Paired edits to a minibinder against an archaeal bis(5'-nucleosyl)-tetraphosphatase

The binder covered an exposed β-strand edge, a neighbouring helix and nearby loops on its target, an archaeal asymmetrical bis(5'-nucleosyl)-tetraphosphatase. All structures and binding outcomes were computed, and none was measured.

Target sequence: MEEERSAGAIVFYRAEKILFLILHYSKGHWDFPKGHVEKGETDIAAMLRELKEETGIEDAKIVPKFRETINYFFTENGRKIKKQVVFFLVESGTNNVKLSHEHTDYAWLPYAEAMKKVTFNNARDVLKKAYEFLKQSSLSAFDCKHQ

Starting binder, 87 residues: QNYYNYYGNYSYYIFSWSLALEFLEDKEDEISDELIEEFIDSFAEGDSIFYMQKEDLGDQIRFDTKQELIDFLKKELEEERERRANQ

Predicted complex (target, then binder):
């Protein structure tokens, strides 16, 4: 079985509410930023590079102890493939986004709206995990009260 | 008993319909719960959340339990085997 690995980020920005970044891919779906892990690259390095390339975001702070991996099993051109996507939880210092050509739109959304926006059930489950993690992690009380 | 890690310990498994069909093509036996569980267990371990995706970029069907996935696959694969036998 052939193996592929990508790294991505559940990106949030603190405004009056926590807002999550959801990208519209040119293929027509809404999902998190992610991309292929290159040879010799760590998962975190790949995630930060892809985040910058896809959104222009460089001011990124990784939330410790959050790591979620999605496993895809499919066939392509007669080959069995296992693809893993590892997601980190990332606070952006900016809400400015400069999209790459692979993406046609973006949205900063509060949790309930982000849950409706993401196209696939796996993204909703991981977003739910991220949101619950943020609520539990003893963040500033005035930041978490209205989510 | 690490309650703090509970949310980070789940595994997420998306199976394509094409992979399920290849499993059917490799088997001549009756499609049973045990056979389908063997298929699932060849890829997934531990506490898992399962999804079936019939078409590339299509809807993902989410299953709350392994048994729900087994029941779904058994029905869908039996229907597909019957459909192919009638071609």
């Amino acid at each position: 079985m052939e193996e592929e690995r990508s790294a991505g980020a559940i990106v949030f920005y603190r405004a009056e509410k926590i807002l999550f970044l959801i990208l519209h891919y040119s293929k027509g779906h809404w999902d998190f930023p992610k991309g292929h892990v290159e040879k010799g690259e760590t998962d975190i390095a790949a995630m930060l590079r892809e985040l910058k390339e896809e959104t222009g975001i460089e001011d990124a702070k990784i939330v410790p102890k959050f790591r979620e991996t999605i496993n895809y099993f499919f066939t392509e051109n007669g080959r069995k493939i296992k693809k893993q996507v590892v997601f980190f939880l990332v606070e952006s210092g900016t809400n400015n986004v400069k999209l790459s050509h692979e993406h046609t739109d973006y949205a900063w959304l509060p949790y309930a709206e982000a849950m409706k926006k993401v196209t696939f059930n796996n993204a909703r489950d991981v977003l739910k995990k991220a949101y619950e993690f943020l609520k539990q992690s003893s963040l500033s009380a005035f930041d978490c009260k209205h989510q | 008993q690490n309650y703090y890690n509970y949310y980070g310990n789940y595994s997420y498994y998306i199976f394509s319909w094409s992979l399920a069909l290849e499993f059917l093509e490799d088997k001549e036996d009756e499609i049973s719960d045990e056979l389908i569980e063997e298929f699932i267990d060849s890829f997934a371990e531990g506490d898992s959340i399962f999804y079936m995706q019939k078409e590339d970029l299509g809807d993902q069907i989410r299953f709350d339990t392994k048994q729900e996935l087994i029941d779904f696959l058994k029905k869908e694969l039996e229907e597909e085997r019957e459909r192919r036998a009638n071609q």

The binder's first strand paired with the target's through backbone hydrogen bonds to target N71 and F73. Each mutant was compared with its parent, the best design up to that point. Edits always refer to the binder, and target residues are marked as such.

The first mutant combined Y13F and G58I. Y13, in the first strand, lay against target N71 and F73, while loop residue G58 grazed target F120. With both edits, the complex was predicted to be far less stable. No reliable pose emerged, so neither the lost hydroxyl nor the bulkier loop could be singled out.

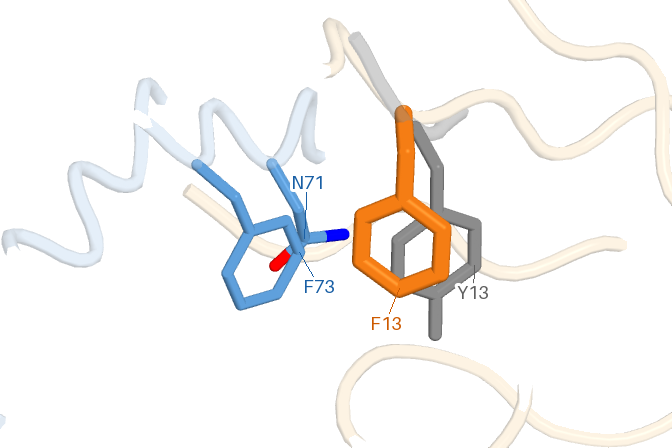
Y13F on the parent's pose near target N71 and F73, with the old side chain gray, the new one orange and target residues blue. The close-ups each come from a single predicted structure, whose polar contacts are dashed; the text follows the consensus of the predictions, so the two can differ.

Y12H and I14Y altered the same strand. Y12 hydrogen-bonded to target E68 and K129 and packed against target I70 and V126, while I14 touched target I70, Y72 and N122. When introduced, the edits impaired predicted binding. Strand pairing survived, but H12 lost target V126 and K129, and Y14 lost target I70 and N122. The new shapes probably fitted less well between the target's strand and helix.

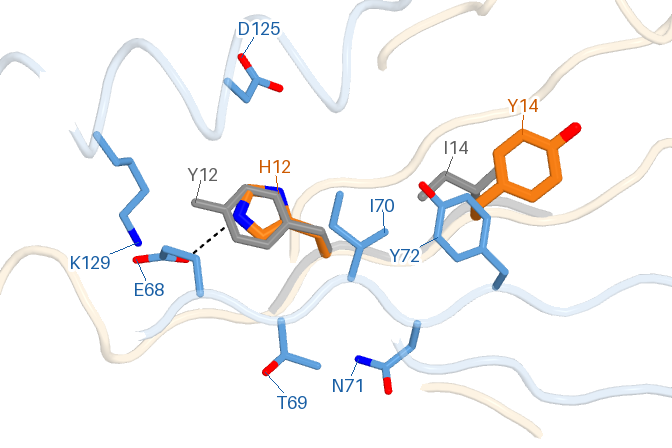
Y12H and I14Y with target E68, I70, N71, Y72 and K129.

Q53A and R62T lay in the second and third strands. Q53 brushed target F120, and R62 touched target N121 and formed a salt bridge with target D125. Relative to the parent, the modelled interaction was much weaker. No dependable pose was found, though short, uncharged threonine could not have replaced the salt bridge.

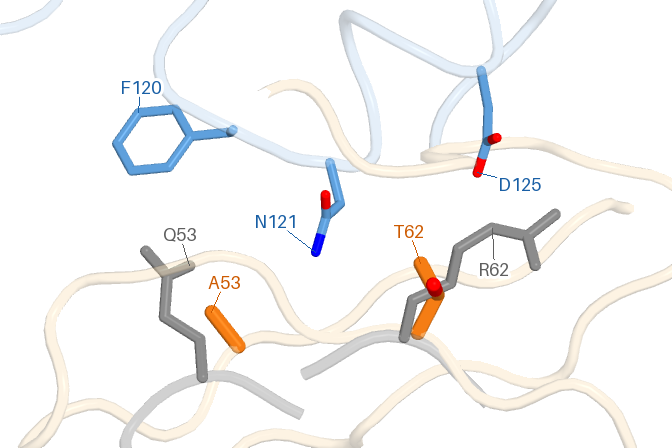
R62T and Q53A on the parent's pose, with target F120, N121 and D125.

Y10A trimmed a loop residue resting on target K129, and F43W enlarged a second-helix residue touching target M1 and F73. The pair was predicted to enhance affinity, and both edits were carried forward. A10 made only marginal contact, while W43 kept its partners and added target K80. The broader ring plausibly covered more nonpolar surface, although its contribution was not isolated.

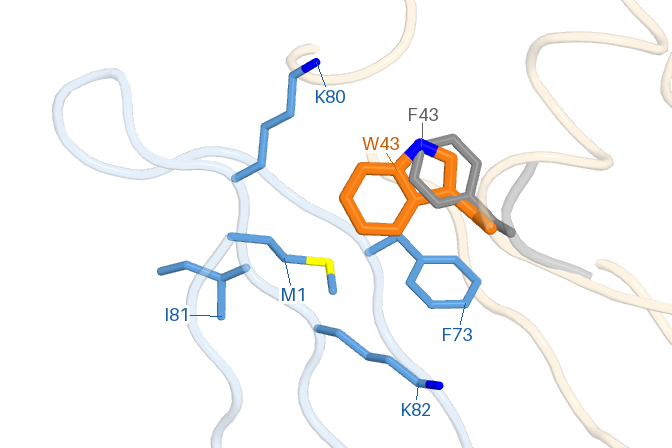
F43W with target M1, F73, K80, I81 and K82.

S11E and I49V changed a loop residue skimming target T69 and a second-strand residue skimming target D125. Expected affinity rose when the binder carried them, and this mutant became the parent. E11 hydrogen-bonded to target N71, while V49 remained peripheral. The longer reach of glutamate offered a likely explanation.

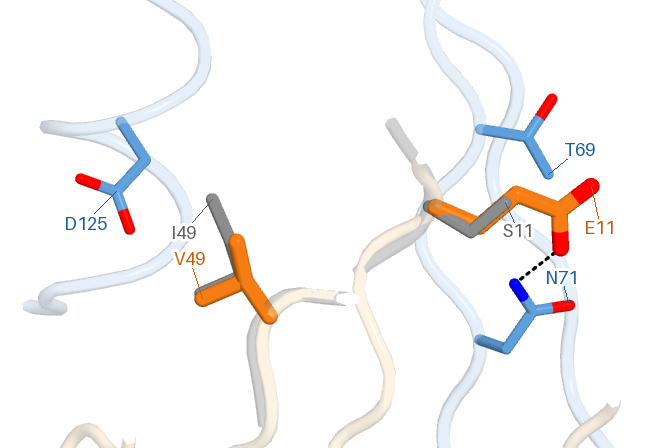
S11E and I49V with target T69, N71 and D125.

Y7F and Y12W replaced a pair of tyrosines. Loop residue Y7 now lay on target F133, and Y12 hydrogen-bonded to target E68 amid target I70, D125 and V126. Once the binder acquired these edits, the modelled complex was much less stable. F7 had no lasting contact. W12 still packed but lost the bond to target E68, and E11 lost its bond to target N71, suggesting that extra bulk could not replace the polar contacts.

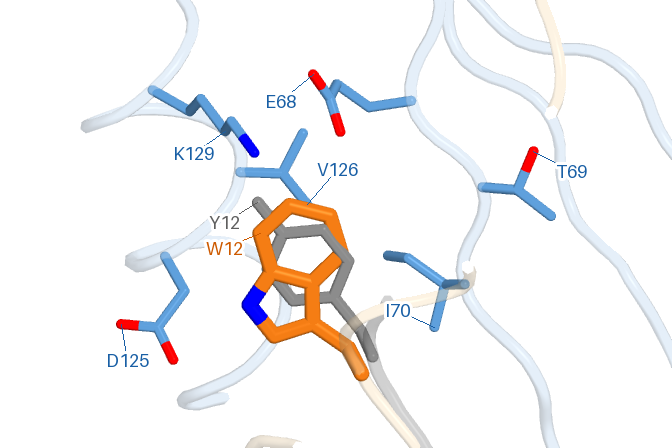
Y12W with target E68, I70, D125, V126 and K129.

S16N and Q60F came next. S16 bonded to the backbone of target F73 at the end of the paired strand, and loop residue Q60 touched target F120 and hydrogen-bonded to target N121 and N122. Introducing the edits severely impaired predicted binding. The binder adopted a different pose, with N16 merely grazing target T75 and F60 lying against target G28, H29, T119 and F120. The lost hydrogen bonds had probably helped to orient the binder.

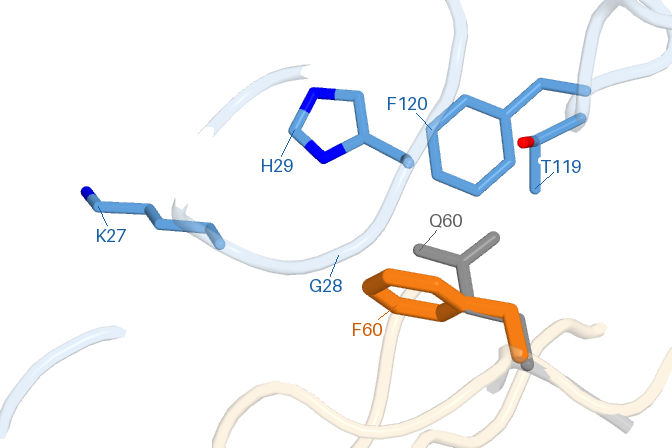
Q60F with target G28, H29, T119 and F120, the parent overlaid on the mutant's pose.

F15M in the first strand and A44M in a loop altered residues that both packed against target F73. Compared with the parent, the predicted interaction was far weaker. M44 kept its contact, but M15 scarcely reached the ring. Flexible methionine may have been a poor substitute for an aromatic partner, or position 44 may have lacked room.

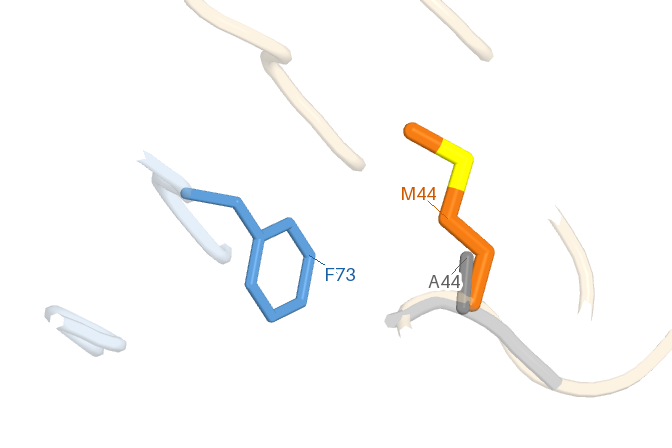
A44M beside target F73.

I14S and W43L shrank hydrophobic side chains. I14 touched target Y72 and N122, and W43 spanned target M1, F73 and K80. The combination sharply reduced computed affinity. The pose shifted, S14 lost target N122, L43 retained only target F73, and Y12 lost its bond to target E68. Backbone pairing at position 14 persisted, suggesting that it was insufficient without the surrounding packing.

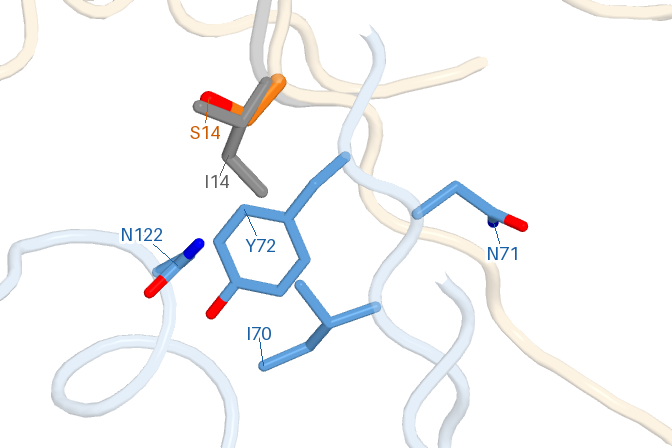
I14S with target I70, N71, Y72 and N122.

E11Y and Q60D changed the loop residues that hydrogen-bonded to target N71 and to target N121 and N122, respectively. With them in the binder, predicted affinity fell steeply. No credible pose remained to explain this, although aspartate is shorter than glutamine and lacks its side-chain hydrogen-bond donor.

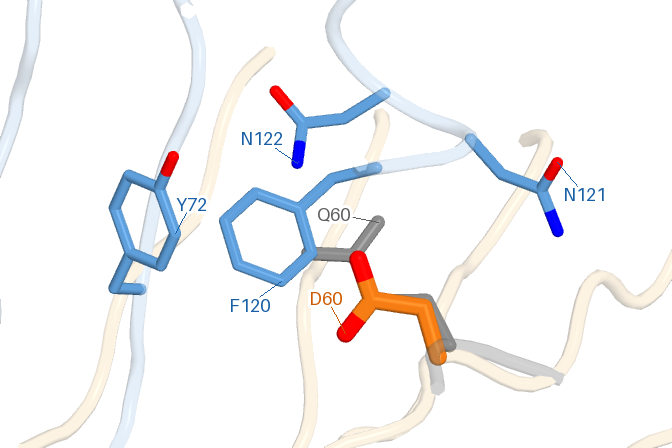
Q60D on the parent's pose, with target F120, N121 and N122.

Y12F removed the hydroxyl facing target E68, and W43R replaced the ring covering target M1, F73 and K80. Given these edits, the complex was expected to be far less stable. The binder could not be placed reliably. A lost hydrogen bond and a positive charge near target K80 were both plausible causes.

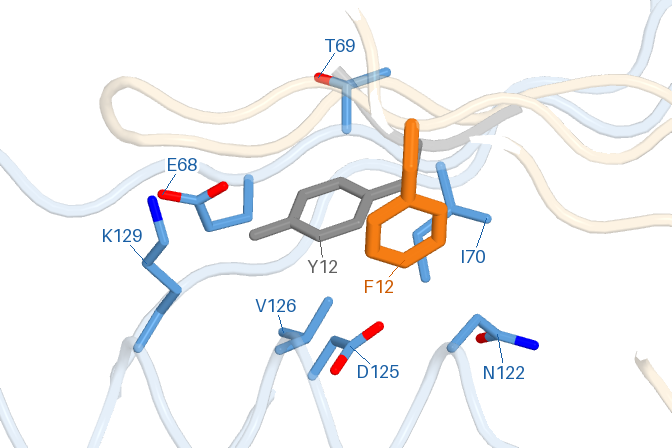
Y12F on the parent's pose, with target E68, I70, D125 and V126.

Y7V and Y13N replaced the tyrosine on target F133 and the one against target N71 and F73. When introduced, they improved predicted binding, and both were kept in the new parent. V7 only brushed target K65. N13 hydrogen-bonded to target N71 while still touching target F73, and W43 extended to target I81 and K82. A compact amide seemed to suit the neighbouring target asparagine, though the edits were not separated.

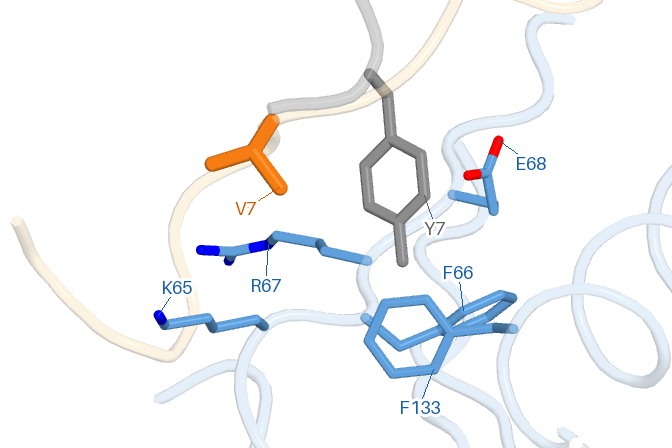
Y7V near target K65, R67, E68 and F133.

A10W enlarged a loop residue with no persistent contact, and L19P altered a first-helix residue lying on target F73, F74 and T75. Relative to the parent, the computed interaction was much weaker. No trustworthy pose was obtained, and the cause remained unclear.

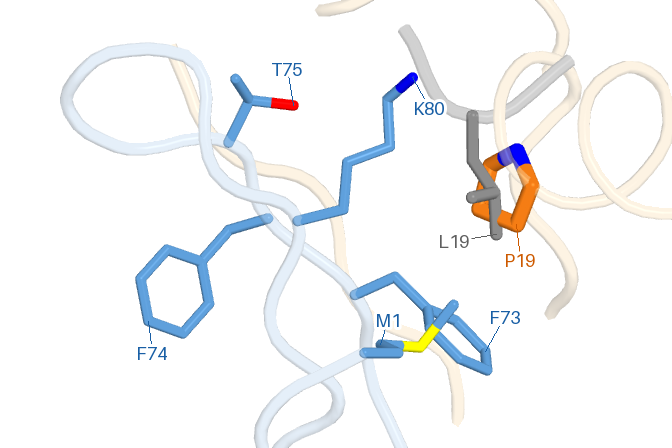
L19P with target F73, F74, T75 and K80.

W43L was paired with Q60E. W43 now covered target M1, F73, K80, I81 and K82, and Q60 still bonded to target N121 and N122. This mutant was predicted to have greatly reduced affinity. It yielded no reliable pose, but leucine offered less surface, and glutamate lacked the amide donor despite matching glutamine in length.

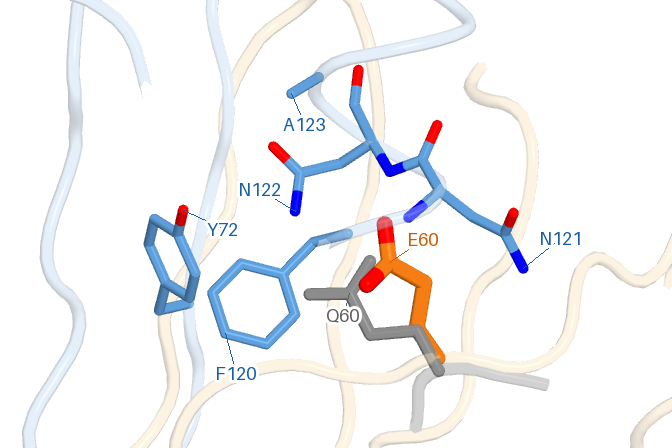
Q60E on the parent's pose, with target F120, N121 and N122.

N13Y was combined with L19P. N13 bonded to target N71, and L19 rested on target F73, F74 and T75. Expected affinity dropped sharply when the binder carried both. Y13 packed without the side-chain hydrogen bond, P19 lost target F73, and W43 withdrew from target I81 and K82. These losses may have compounded one another.

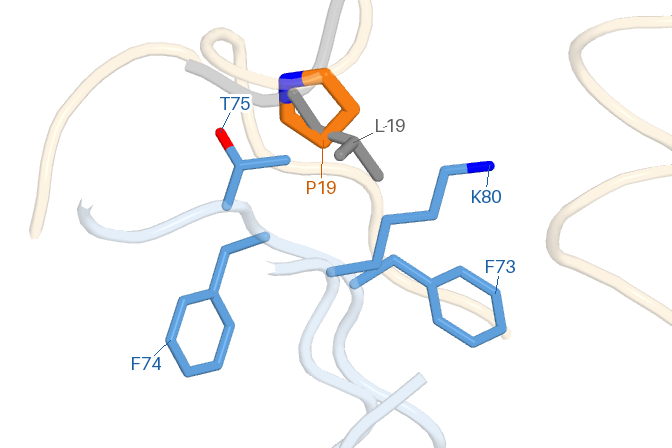
L19P beside target F73, F74, T75 and K80.

N13Y was then joined to V49T, changing the residue bonded to target N71 and one skimming target D125. With these edits, the modelled complex was less stable. Y13 again lacked the side-chain bond, Y12 lost its backbone pairing with target T69, and T49 stayed peripheral. The repeated decline pointed toward a preference for asparagine at position 13.

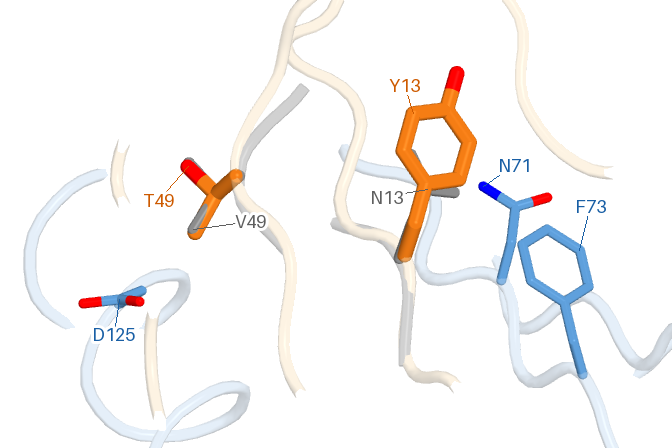
N13Y and V49T with target N71, F73 and D125.

N2Q changed a terminal loop residue with no steady contact, while L19P again replaced the leucine on target F73, F74 and T75. Introducing them had essentially no effect on predicted binding, and the parent was retained. Q2 stayed free and P19 lost target F73, but binder E22 and W43 gained contacts with target T75, perhaps compensating. Proline alone therefore seemed unlikely to explain the earlier large losses.

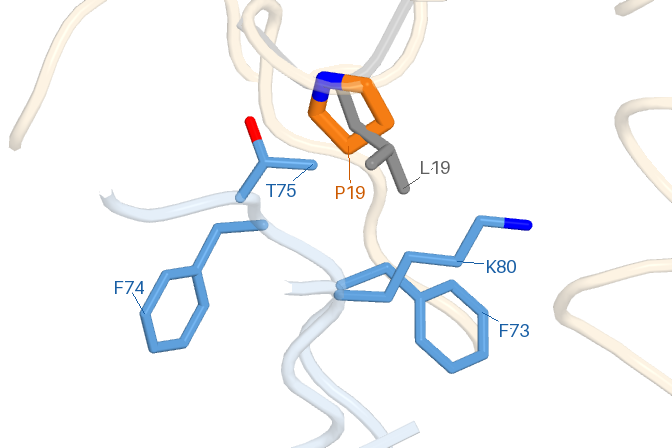
L19P near target F73, F74, T75 and K80.

V7Y and A10W enlarged loop residues that respectively grazed target K65 and had no lasting partner. The predicted interaction was neither stronger nor weaker than the parent's, and the edits were not kept. Y7 packed on target K129 and bonded to the backbones of target K129 and F133, while W10 hardly touched the target. Extra contacts from this loop apparently added little, and the large loss with A10W and L19P together remained unexplained.

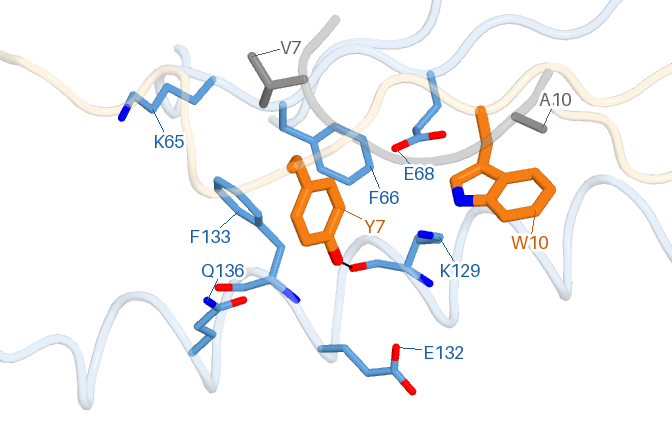
V7Y and A10W with target K65, K129 and F133.

S18P and R62Y replaced a first-helix serine hydrogen-bonded to target T75 and the arginine paired with target D125. The change strongly reduced predicted affinity. No dependable pose emerged, but proline could not supply the hydroxyl, nor tyrosine the charge.

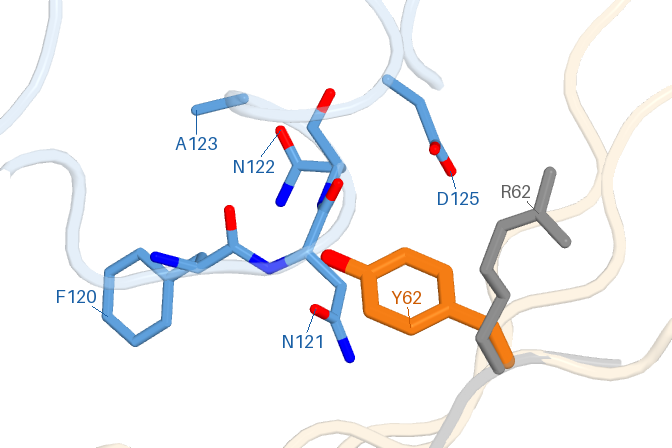
R62Y on the parent's pose, with target N121, N122 and D125.

The best design carried Y7V, Y10A, S11E, Y13N, F43W and I49V. It had a confidently modelled interface and was predicted to bind far better than the starting binder.

Final sequence: QNYYNYVGNAEYNIFSWSLALEFLEDKEDEISDELIEEFIDSWAEGDSVFYMQKEDLGDQIRFDTKQELIDFLKKELEEERERRANQ

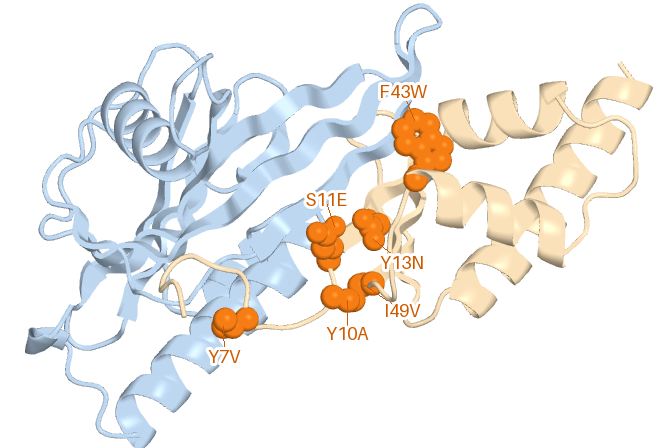
The final complex, with the target pale blue, the binder pale orange and side chains differing from the start as orange spheres.

Because edits came in pairs, preferences at single positions remained inferences. The predictions favored a binder strand paired with target T69, N71 and F73, carrying tyrosine at 12 to reach target E68, isoleucine at 14 against target Y72 and N122, and a small serine at 16. They favored hydrogen-bonding side chains, E11 and N13, toward target N71, and aromatic ones, F15 and W43, around target F73. Binder S18 bonded to target T75, while the target helix was best met by the neutral amide of Q60 at target N121 and N122 and the positive charge of R62 at target D125. Binder positions 7 and 10 appeared tolerant, and proline at 19 depended on context. The predictions argued against replacing Y12, shrinking I14 or W43, placing an acid or aromatic ring at 60, or removing the charge at 62.